Reading a nanobody interface on a Nitrospira tetratricopeptide repeat protein

The surface this nanobody covers is made of helices and a short connecting loop, with exposed leucines, methionines and a tryptophan lying beside acidic side chains. It belongs to a tetratricopeptide repeat protein from Nitrospira, and the sequence may represent just one domain. All structures and outcomes here are computed predictions, not experimental measurements.

Target sequence: MSVGSTGESVRPSPLPKEDWLVRLARLQALLTACPSDLLSRCELAALLETMDMYEEALIHWKVVIDLDANHLNAREGVVRCHQKTGLYPRSAG

Starting nanobody: QVQLVETGGGLVQPGGSLRLSCAASGFTFSSSNMGWARQVPGKGLEWVSYIGYSGRTRYQDSVKGRFTISRDNAKSTVYLQMNSLKPEDTAVYYCATLQRTPGFLLFRISWGQGTQVTVSS

Computed backbone of the complex, before any changes:
């Protein structure tokens, strides 16, 4: 049985422009209620990266890896954030 | 214990300029990310700008090119220079910092009390 929204579910429209403070508050509420929610934690880490908050993002990517050691997106996130946070020498050479 | 005190708000004509200051205490300022948000009448709270501990800056599209965020680690102070002000910039402006909570690996946003900016002819 079709659930009546098949055509609308494939529409590739942009997500609404939501303020990052609202997104941050929502994600932190979800993670307060369920600290092991890997999807929400990945979204939080990614949000923090888009705001150049790499030290904070790194904390959350590492939590994802603690819960799922083979999580590819989180491992890539750790690499990106290390490059940005001074565990990698800055290019001021 | 975190304290953030905004100053510099006021009434200014469209096209004018204003500089906000935020004096911070109760935490290690030089390793903290700082930012400004505003409560716009009828639109709720929205992010304006932030500056990382390394000096990297970001701006909401509506203020890019008009607003400049900066920090002075020696004075534990963050600034928001606002040029070419428009009536839609009228808001209460809040200084903010992102604080880690012990043992939870989540963050608390700590806010100042806010300073009113009114852009009106």
């Amino acid at each position: 049985m079709s659930v009546g929204s098949t055509g609308e579910s494939v529409r590739p429209s942009p997500l609404p422009k939501e303020d990052w403070l609202v997104r941050l508050a929502r994600l932190q509420a979800l993670l307060t209620a369920c600290p092991s929610d890997l999807l929400s934690r990945c979204e939080l880490a990614a949000l923090l990266e888009t705001m150049d908050m790499y030290e904070e993002a790194l904390i959350h990517w590492k939590v994802v890896i603690d819960l799922d050691a083979n999580h590819l997106n989180a491992r890539e996130g750790v690499v990106r954030c290390h490059q940005k946070t001074g565990l990698y020498p800055r290019s001021a050479g | 214990q975190v304290q953030l005190v905004e100053t510099g708000g006021g009434l200014v004509q469209p096209g004018g300029s204003l500089r906000l200051s935020c004096a911070a205490s109760g935490f290690t300022f030089s390793s903290s990310n700082m930012g400004w948000a505003r409560q716009v009448p009828g639109k709720g709270l929205e992010w304006v700008s932030y500056i990382g501990y390394s000096g990297r800056t970001r701006y909401q599209d509506s203020v890019k090119g008009r607003f400049t965020i900066s920090r002075d680690n020696a004075k534990s102070t963050v600034y928001l220079q606002m040029n070419s002000l428009k009536p839609e910039d009228t808001a209460v402006y809040y200084c903010a910092t992102l604080q880690r909570t012990p043992g939870f690996l989540l963050f608390r946003i700590s806010w100042g009390q806010g300073t009113q900016v009114t852009v009106s002819s």

Residues are numbered sequentially along each chain, not by an antibody scheme. Every mutation is in the binder, and each mutant is built from and compared with the incumbent, the best design so far.

What does Leu105Phe do in CDR3, where the leucine rests against target Ile59 and its backbone hydrogen-bonds to target His60? Predicted binding is essentially unchanged, so the starting design remains the incumbent. Phenylalanine keeps both interactions, which suggests that the larger ring fits but finds nothing extra to cover.

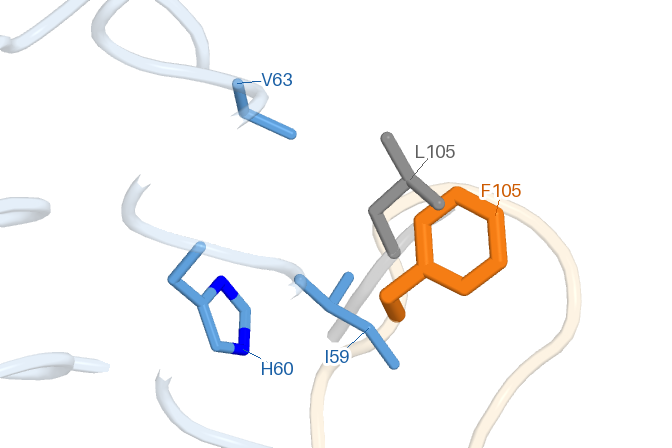
Leu105Phe is shown beside target Ile59, His60 and Val63, with the old side chain gray, the new one orange and target residues blue. Only one of the repeated predictions is pictured each time, with dashes for its possible hydrogen bonds; the text counts only contacts that most of the models share.

How does Arg56Tyr + Arg58Leu + Ile109Arg fare? In CDR2, Arg56 touches target Tyr54 and lies near the like charge of target Lys84, while Arg58 hydrogen-bonds to the backbone of target Thr50. Ile109 in CDR3 meets target Leu24. The mutant is predicted to weaken binding and is dropped. It cannot be placed reliably on the target, so no new contacts explain the result, and no single mutation can be blamed.

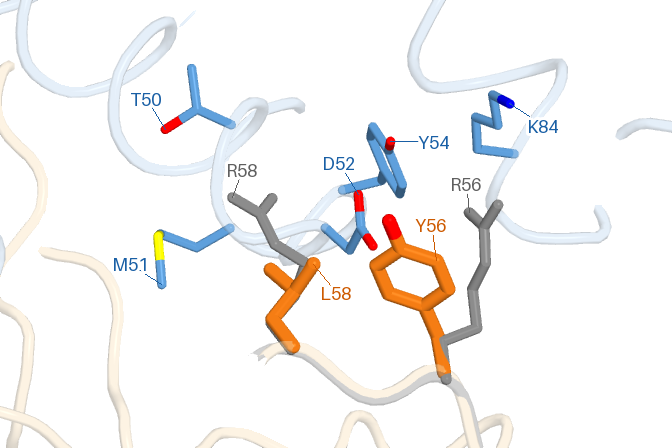
Arg56Tyr and Arg58Leu are laid onto the earlier pose, near target Thr50, Asp52, Tyr54 and Lys84.

What follows from Asn33Phe + Ser54Leu + Phe107Leu? Asn33 in CDR1 touches target Met53 and hydrogen-bonds to target Glu56, while Ser54 in CDR2 has no stable partner. Phe107 in CDR3 contacts target Leu48 and Glu56, with a backbone hydrogen bond to target Gln28. Predicted binding is improved, and this mutant becomes the incumbent. The binder shifts: Phe33 covers target Trp20, Met51 and Met53, and Leu54 reaches target Tyr54 and Tyr88. Leu107 keeps the backbone bond and now meets target Met53. Burying more nonpolar surface is a plausible reason, though the three mutations share the credit.

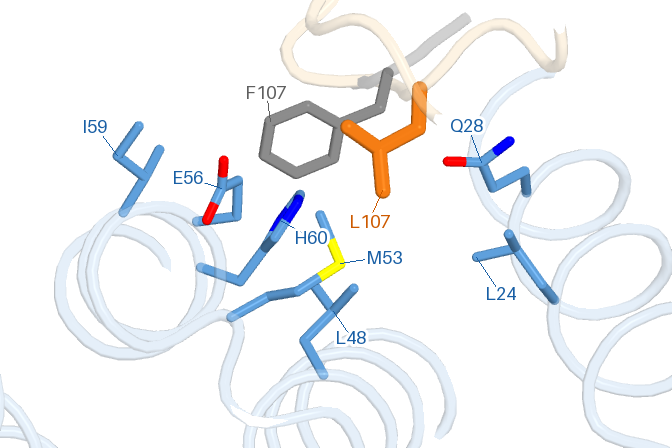
Phe107Leu is shown among target Gln28, Leu48, Met53 and Glu56.

What happens with Tyr53Lys in CDR2, where the tyrosine lies against target Met53 and Tyr88 and hydrogen-bonds to target Glu56? The mutant scores about level with the incumbent in the prediction and is not kept. Lysine only grazes target Asp52, but the backbones of binder Leu54 and Arg56 gain hydrogen bonds to that aspartate, perhaps offsetting the lost ring.

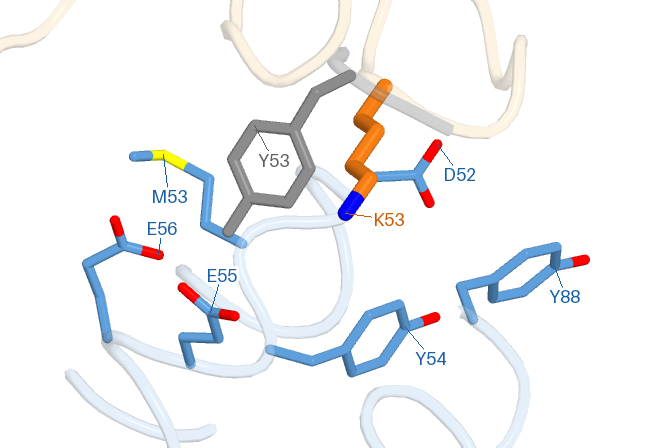
Tyr53Lys is shown near target Asp52, Met53, Glu56 and Tyr88.

What is the effect of Phe33Val, at the ring that spans target Trp20, Met51 and Met53? It is predicted to weaken binding, and Phe33 stays. Valine still touches both methionines but no longer reaches the tryptophan. Despite new contacts elsewhere, the smaller side chain probably leaves this hydrophobic patch poorly covered.

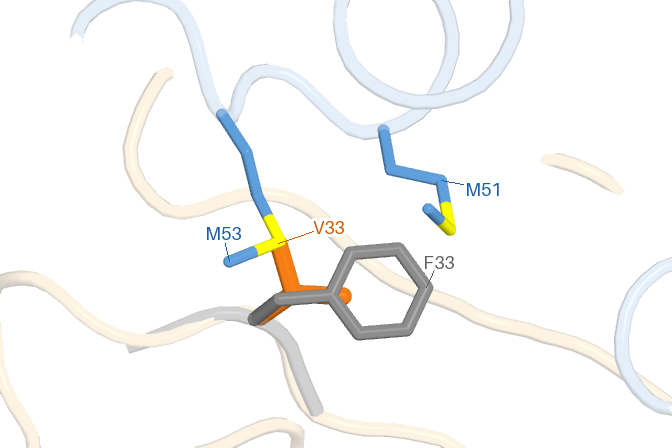
Phe33Val is shown with target Met51 and Met53, the old binder laid onto the new pose.

How does Tyr53Arg compare, again replacing the tyrosine that contacts target Met53, Glu56 and Tyr88? Predicted binding is unchanged, so the tyrosine remains. Arginine forms a salt bridge with target Glu55 and still leans on target Tyr88, and the same backbone bonds to target Asp52 appear as with lysine. The position seems able to trade one set of contacts for another without net gain.

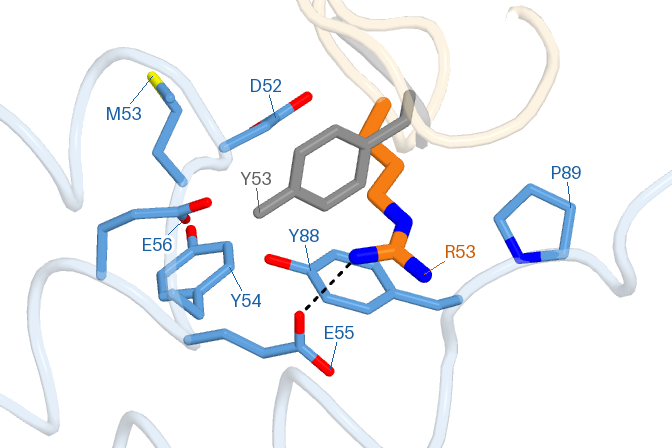
Tyr53Arg is shown near target Asp52, Glu55, Glu56 and Tyr88.

What comes of Tyr50Thr, at a CDR2 ring lying against target Trp20 and Met51? Predicted binding is reduced, and the mutant is set aside. Threonine retains the tryptophan contact but loses the methionine, while binder Arg58 gains a hydrogen bond to the backbone of target Thr50. A short side chain probably cannot bridge the two nonpolar partners as the ring does.

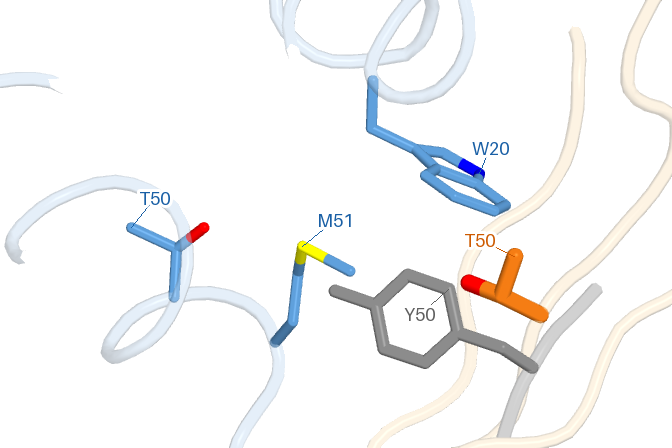
Tyr50Thr is shown beside target Trp20, Thr50 and Met51.

Where does Phe33Tyr + Arg100Ser lead, given that Phe33 covers target Trp20, Met51 and Met53 and that Arg100 in CDR3 touches target Ile59? The pair scores below the incumbent in the prediction and is discarded. Tyr33 keeps only target Met53, and Ser100 merely brushes target Glu56. The added hydroxyl may sit poorly in a nonpolar patch, but shortening residue 100 could also be responsible.

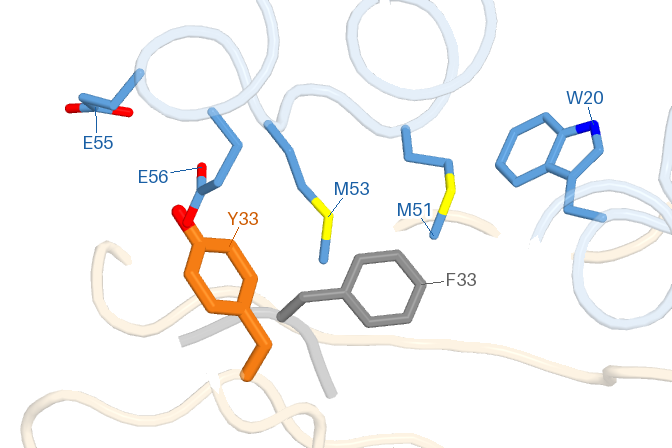
Phe33Tyr is shown near target Trp20, Met51, Met53 and Glu56.

What does Gly52Ser do in CDR2, where the glycine makes only glancing contact with target Met51? This mutation is predicted to strengthen binding and is carried forward. Serine sits against target Asp52 and hydrogen-bonds to it. A small hydroxyl group suits an aspartate, and here it probably supplies a partner without crowding the loop.

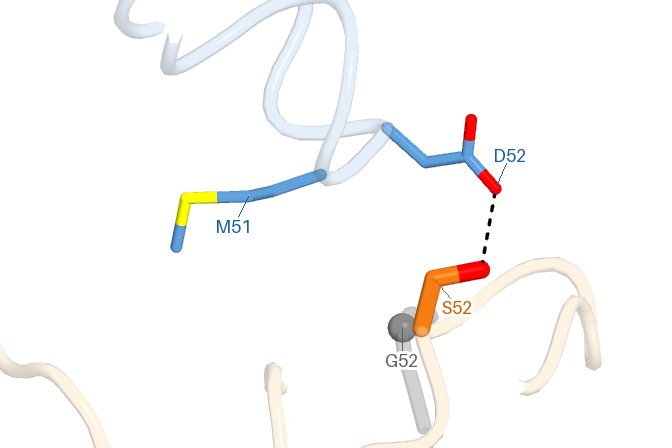
Gly52Ser is shown next to target Met51 and Asp52.

How does Arg56Lys + Phe104Ser turn out? Arg56 hydrogen-bonds to the backbone of target Thr50 and forms a salt bridge with target Asp52, while Phe104 in CDR3 touches target Ile59. Predicted binding is improved, giving a new incumbent. Lys56 keeps the hydrogen bond and still lies against the aspartate, though without the salt bridge in this model. Ser104 has no lasting contact, and binder Leu105 takes over at target Ile59. Binder Arg100 also loses salt bridges to target Glu55 and Glu56, so the contacts do not explain the gain, and neither mutation can claim it alone.

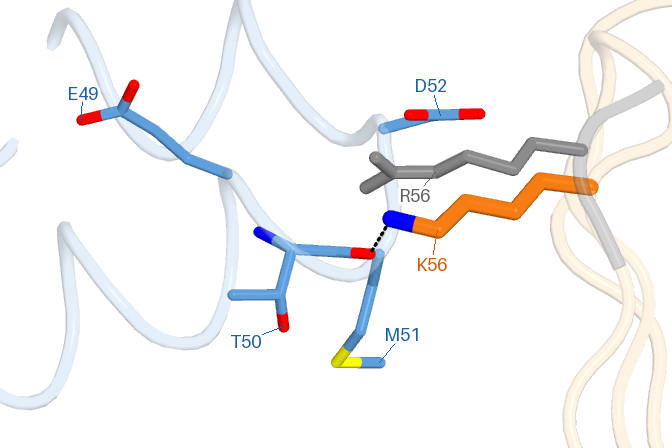
Arg56Lys is shown beside target Glu49, Thr50, Met51 and Asp52.

What about Lys56Tyr + Ile109Tyr, where the lysine engages target Thr50 and Asp52 and the isoleucine touches target Leu21? Predicted binding is sharply reduced, and both old residues stay. Tyr56 still meets the aspartate but loses the backbone hydrogen bond, while Tyr109 contacts target Leu21 and Leu24. Binder Ser31 and Tyr53 both let go of target Arg90, and Tyr53 loses its hydrogen bond to the backbone of target Tyr88. The bulky rings may disturb how the binder sits, though their effects cannot be separated.

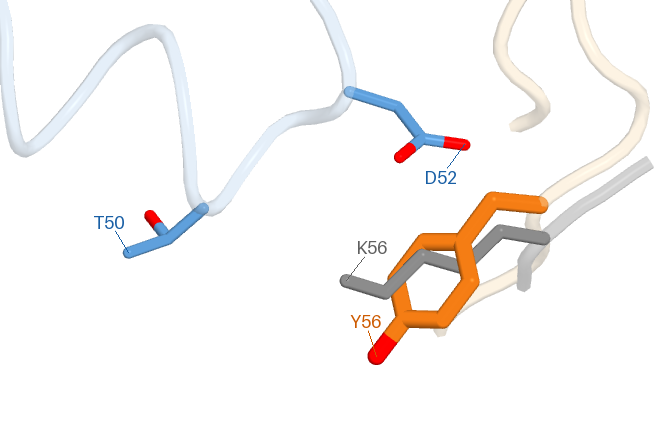
Lys56Tyr is shown with target Thr50 and Asp52.

What results from Tyr50Pro + Leu98His + Leu107Ile? Tyr50 contacts target Trp20 and Met51, and Leu98 in CDR3 contacts target Trp20, Leu24 and Met53. Leu107 touches target Met53 and bonds through its backbone to target Gln28. The mutant scores far below the incumbent in the prediction and is rejected. The pose moves, leaving Pro50 scarcely in contact with target Met51. His98 keeps target Met53 and hydrogen-bonds to target Glu56, while Ile107 retains its interactions and adds target Leu48 and Glu56. Positions 50 and 98 both abandon target Trp20, a likely cost, although no mutation is isolated.

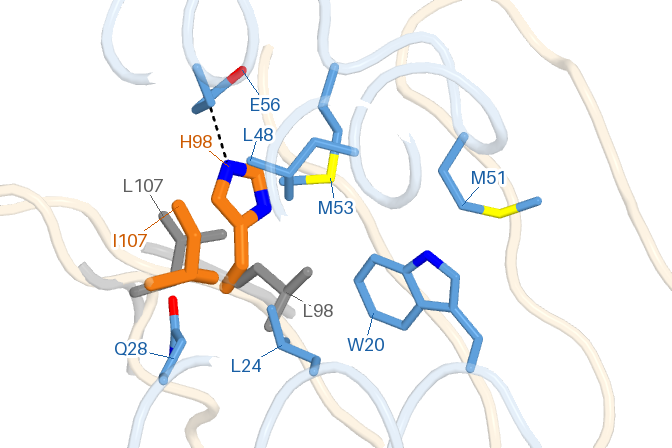
Leu107Ile and Leu98His are shown among target Trp20, Leu24, Gln28, Leu48, Met53 and Glu56.

What happens when Ser52Gly removes the side chain that hydrogen-bonds to target Asp52? The reversal is predicted to weaken binding, so serine is retained. Glycine hardly reaches the aspartate, and the contacts of binder Ser31 and Tyr53 with target Arg90 disappear. The serine may help hold the neighboring loops in place as well as making its own bond.

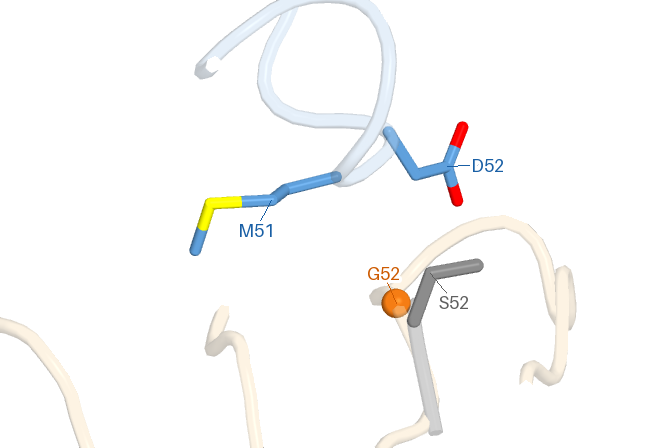
Ser52Gly is shown next to target Met51 and Asp52.

How does Ser52Tyr fare in place of that same partner of target Asp52? Predicted binding is reduced, and the incumbent stands. Tyrosine reaches instead to target Met53 and hydrogen-bonds to target Glu56, while binder Leu54 loses touch with the aspartate. Binder Arg58 gains a salt bridge to target Asp52, evidently not enough. Taken with glycine, this suggests that position 52 needs a hydroxyl held close to the backbone.

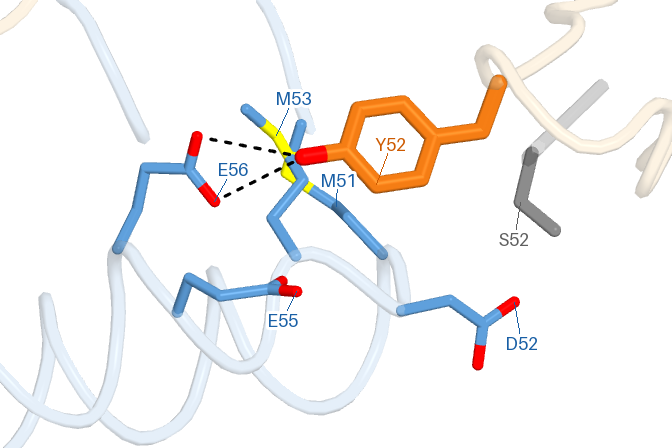
Ser52Tyr is shown near target Asp52, Met53, Glu55 and Glu56.

What does Arg100Ile change, now that the arginine only skims target Ile59? Predicted binding is about the same, and the mutation is not adopted. Isoleucine makes fuller contact with target Ile59, but binder Tyr50 loses target Met51 and framework Trp111 loses target Leu21. The gains and losses may cancel.

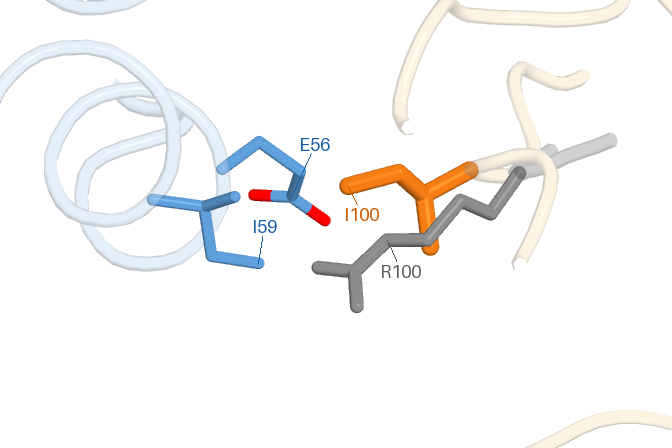
Arg100Ile is shown with target Glu56 and Ile59.

What is the effect of Arg100Met, at the same light contact with target Ile59? The prediction puts it level with the incumbent, so arginine stays. Methionine lies against target Glu56 and Ile59, while binder Trp111 again parts from target Leu21. Neither the charge nor closer packing at position 100 appears to matter much in this design.

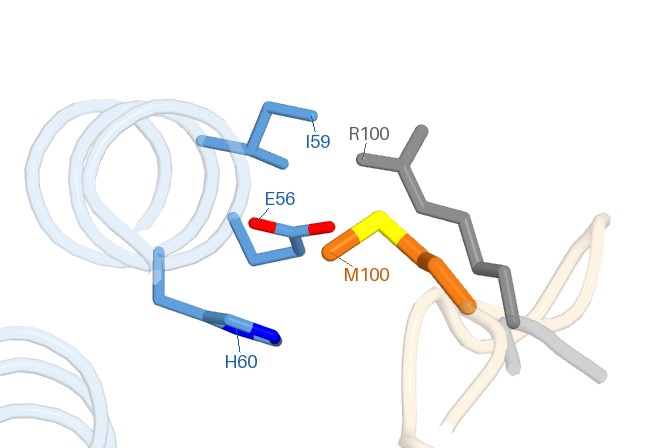
Arg100Met is shown beside target Glu56, Ile59 and His60.

What follows from Leu106Phe in CDR3, where the leucine touches only target Gln28? It is predicted to strengthen binding and becomes the incumbent. Phenylalanine keeps that contact and extends to target Leu31, Leu44 and His60. The broad ring probably fills a partly hydrophobic space between helices that leucine leaves open.

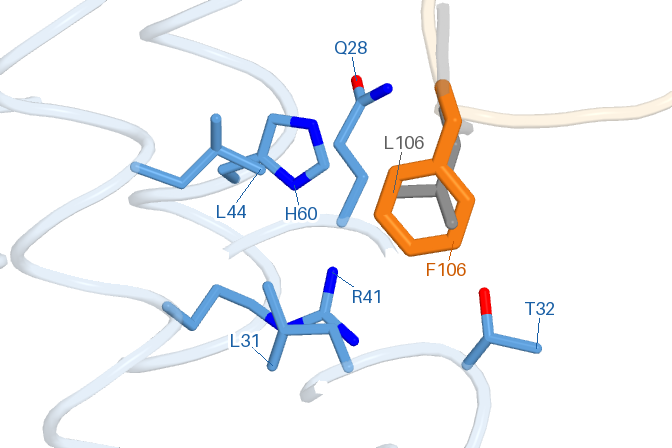
Leu106Phe is shown among target Gln28, Leu31, Leu44 and His60.

How does Arg108Glu fare, reversing the charge of a CDR3 residue with no consistent target contact? Predicted binding is unchanged, and arginine is kept. Glutamate finds no partner either, so its charge probably has little bearing on the interface.

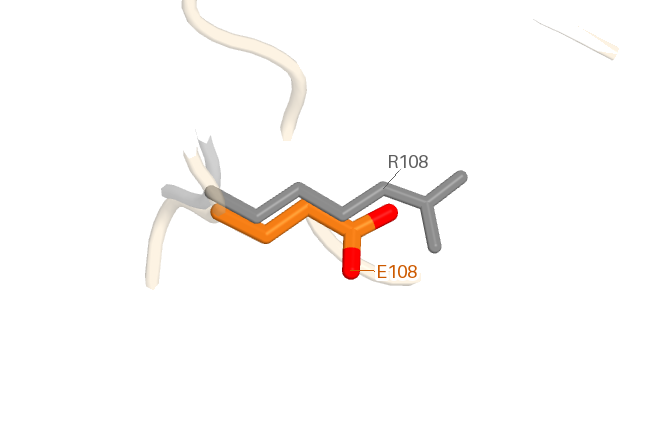
Arg108Glu is shown alone, with no target residue close enough to draw.

The best design overall carries Asn33Phe + Gly52Ser + Ser54Leu + Arg56Lys + Phe104Ser + Leu106Phe + Phe107Leu. It scores far above the start in predicted binding, and its interface is modelled with confidence.

Final nanobody: QVQLVETGGGLVQPGGSLRLSCAASGFTFSSSFMGWARQVPGKGLEWVSYISYLGKTRYQDSVKGRFTISRDNAKSTVYLQMNSLKPEDTAVYYCATLQRTPGSLFLRISWGQGTQVTVSS

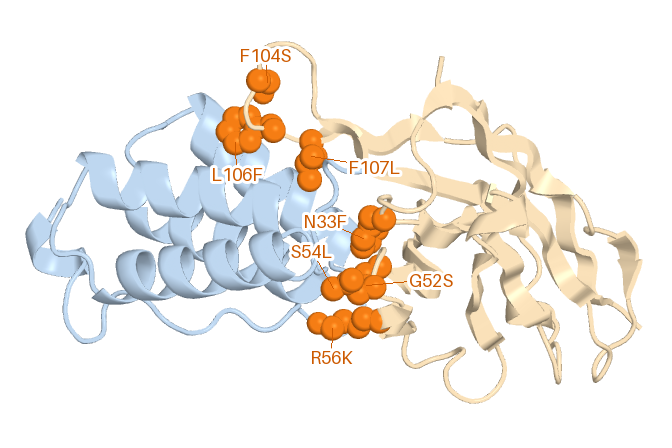
The final complex shows the target in pale blue, the binder in pale orange and side chains that differ from the start as orange spheres.

The predictions favor a binder that covers target Trp20, Met51 and Met53 with large, mostly nonpolar side chains: Phe33, Tyr50 and Leu98, supported by framework Trp47. At target Asp52 they favor a small hydrogen-bond donor, Ser52. Beside it, binder Lys56 bonds to the backbone of target Thr50 and, in the final model, forms a salt bridge with the aspartate. Binder Ser31, Tyr53 and Leu54 extend the interface to target Tyr88 and Arg90. In CDR3, an aromatic ring at 106 suits the space by target Leu31 and Leu44, flanked by backbone hydrogen bonds from binder 105 to target His60 and from binder 107 to target Gln28.

Binder positions 53, 100, 105 and 108 accept the substitutions tried without predicted benefit. The changes to avoid are smaller side chains at 33 or 50 and either glycine or a bulky ring at 52. Tyrosine at 33 or 56, histidine at 98 and arginine or tyrosine at 109 also deserve caution, though they fare poorly in the predictions only in combination with other mutations.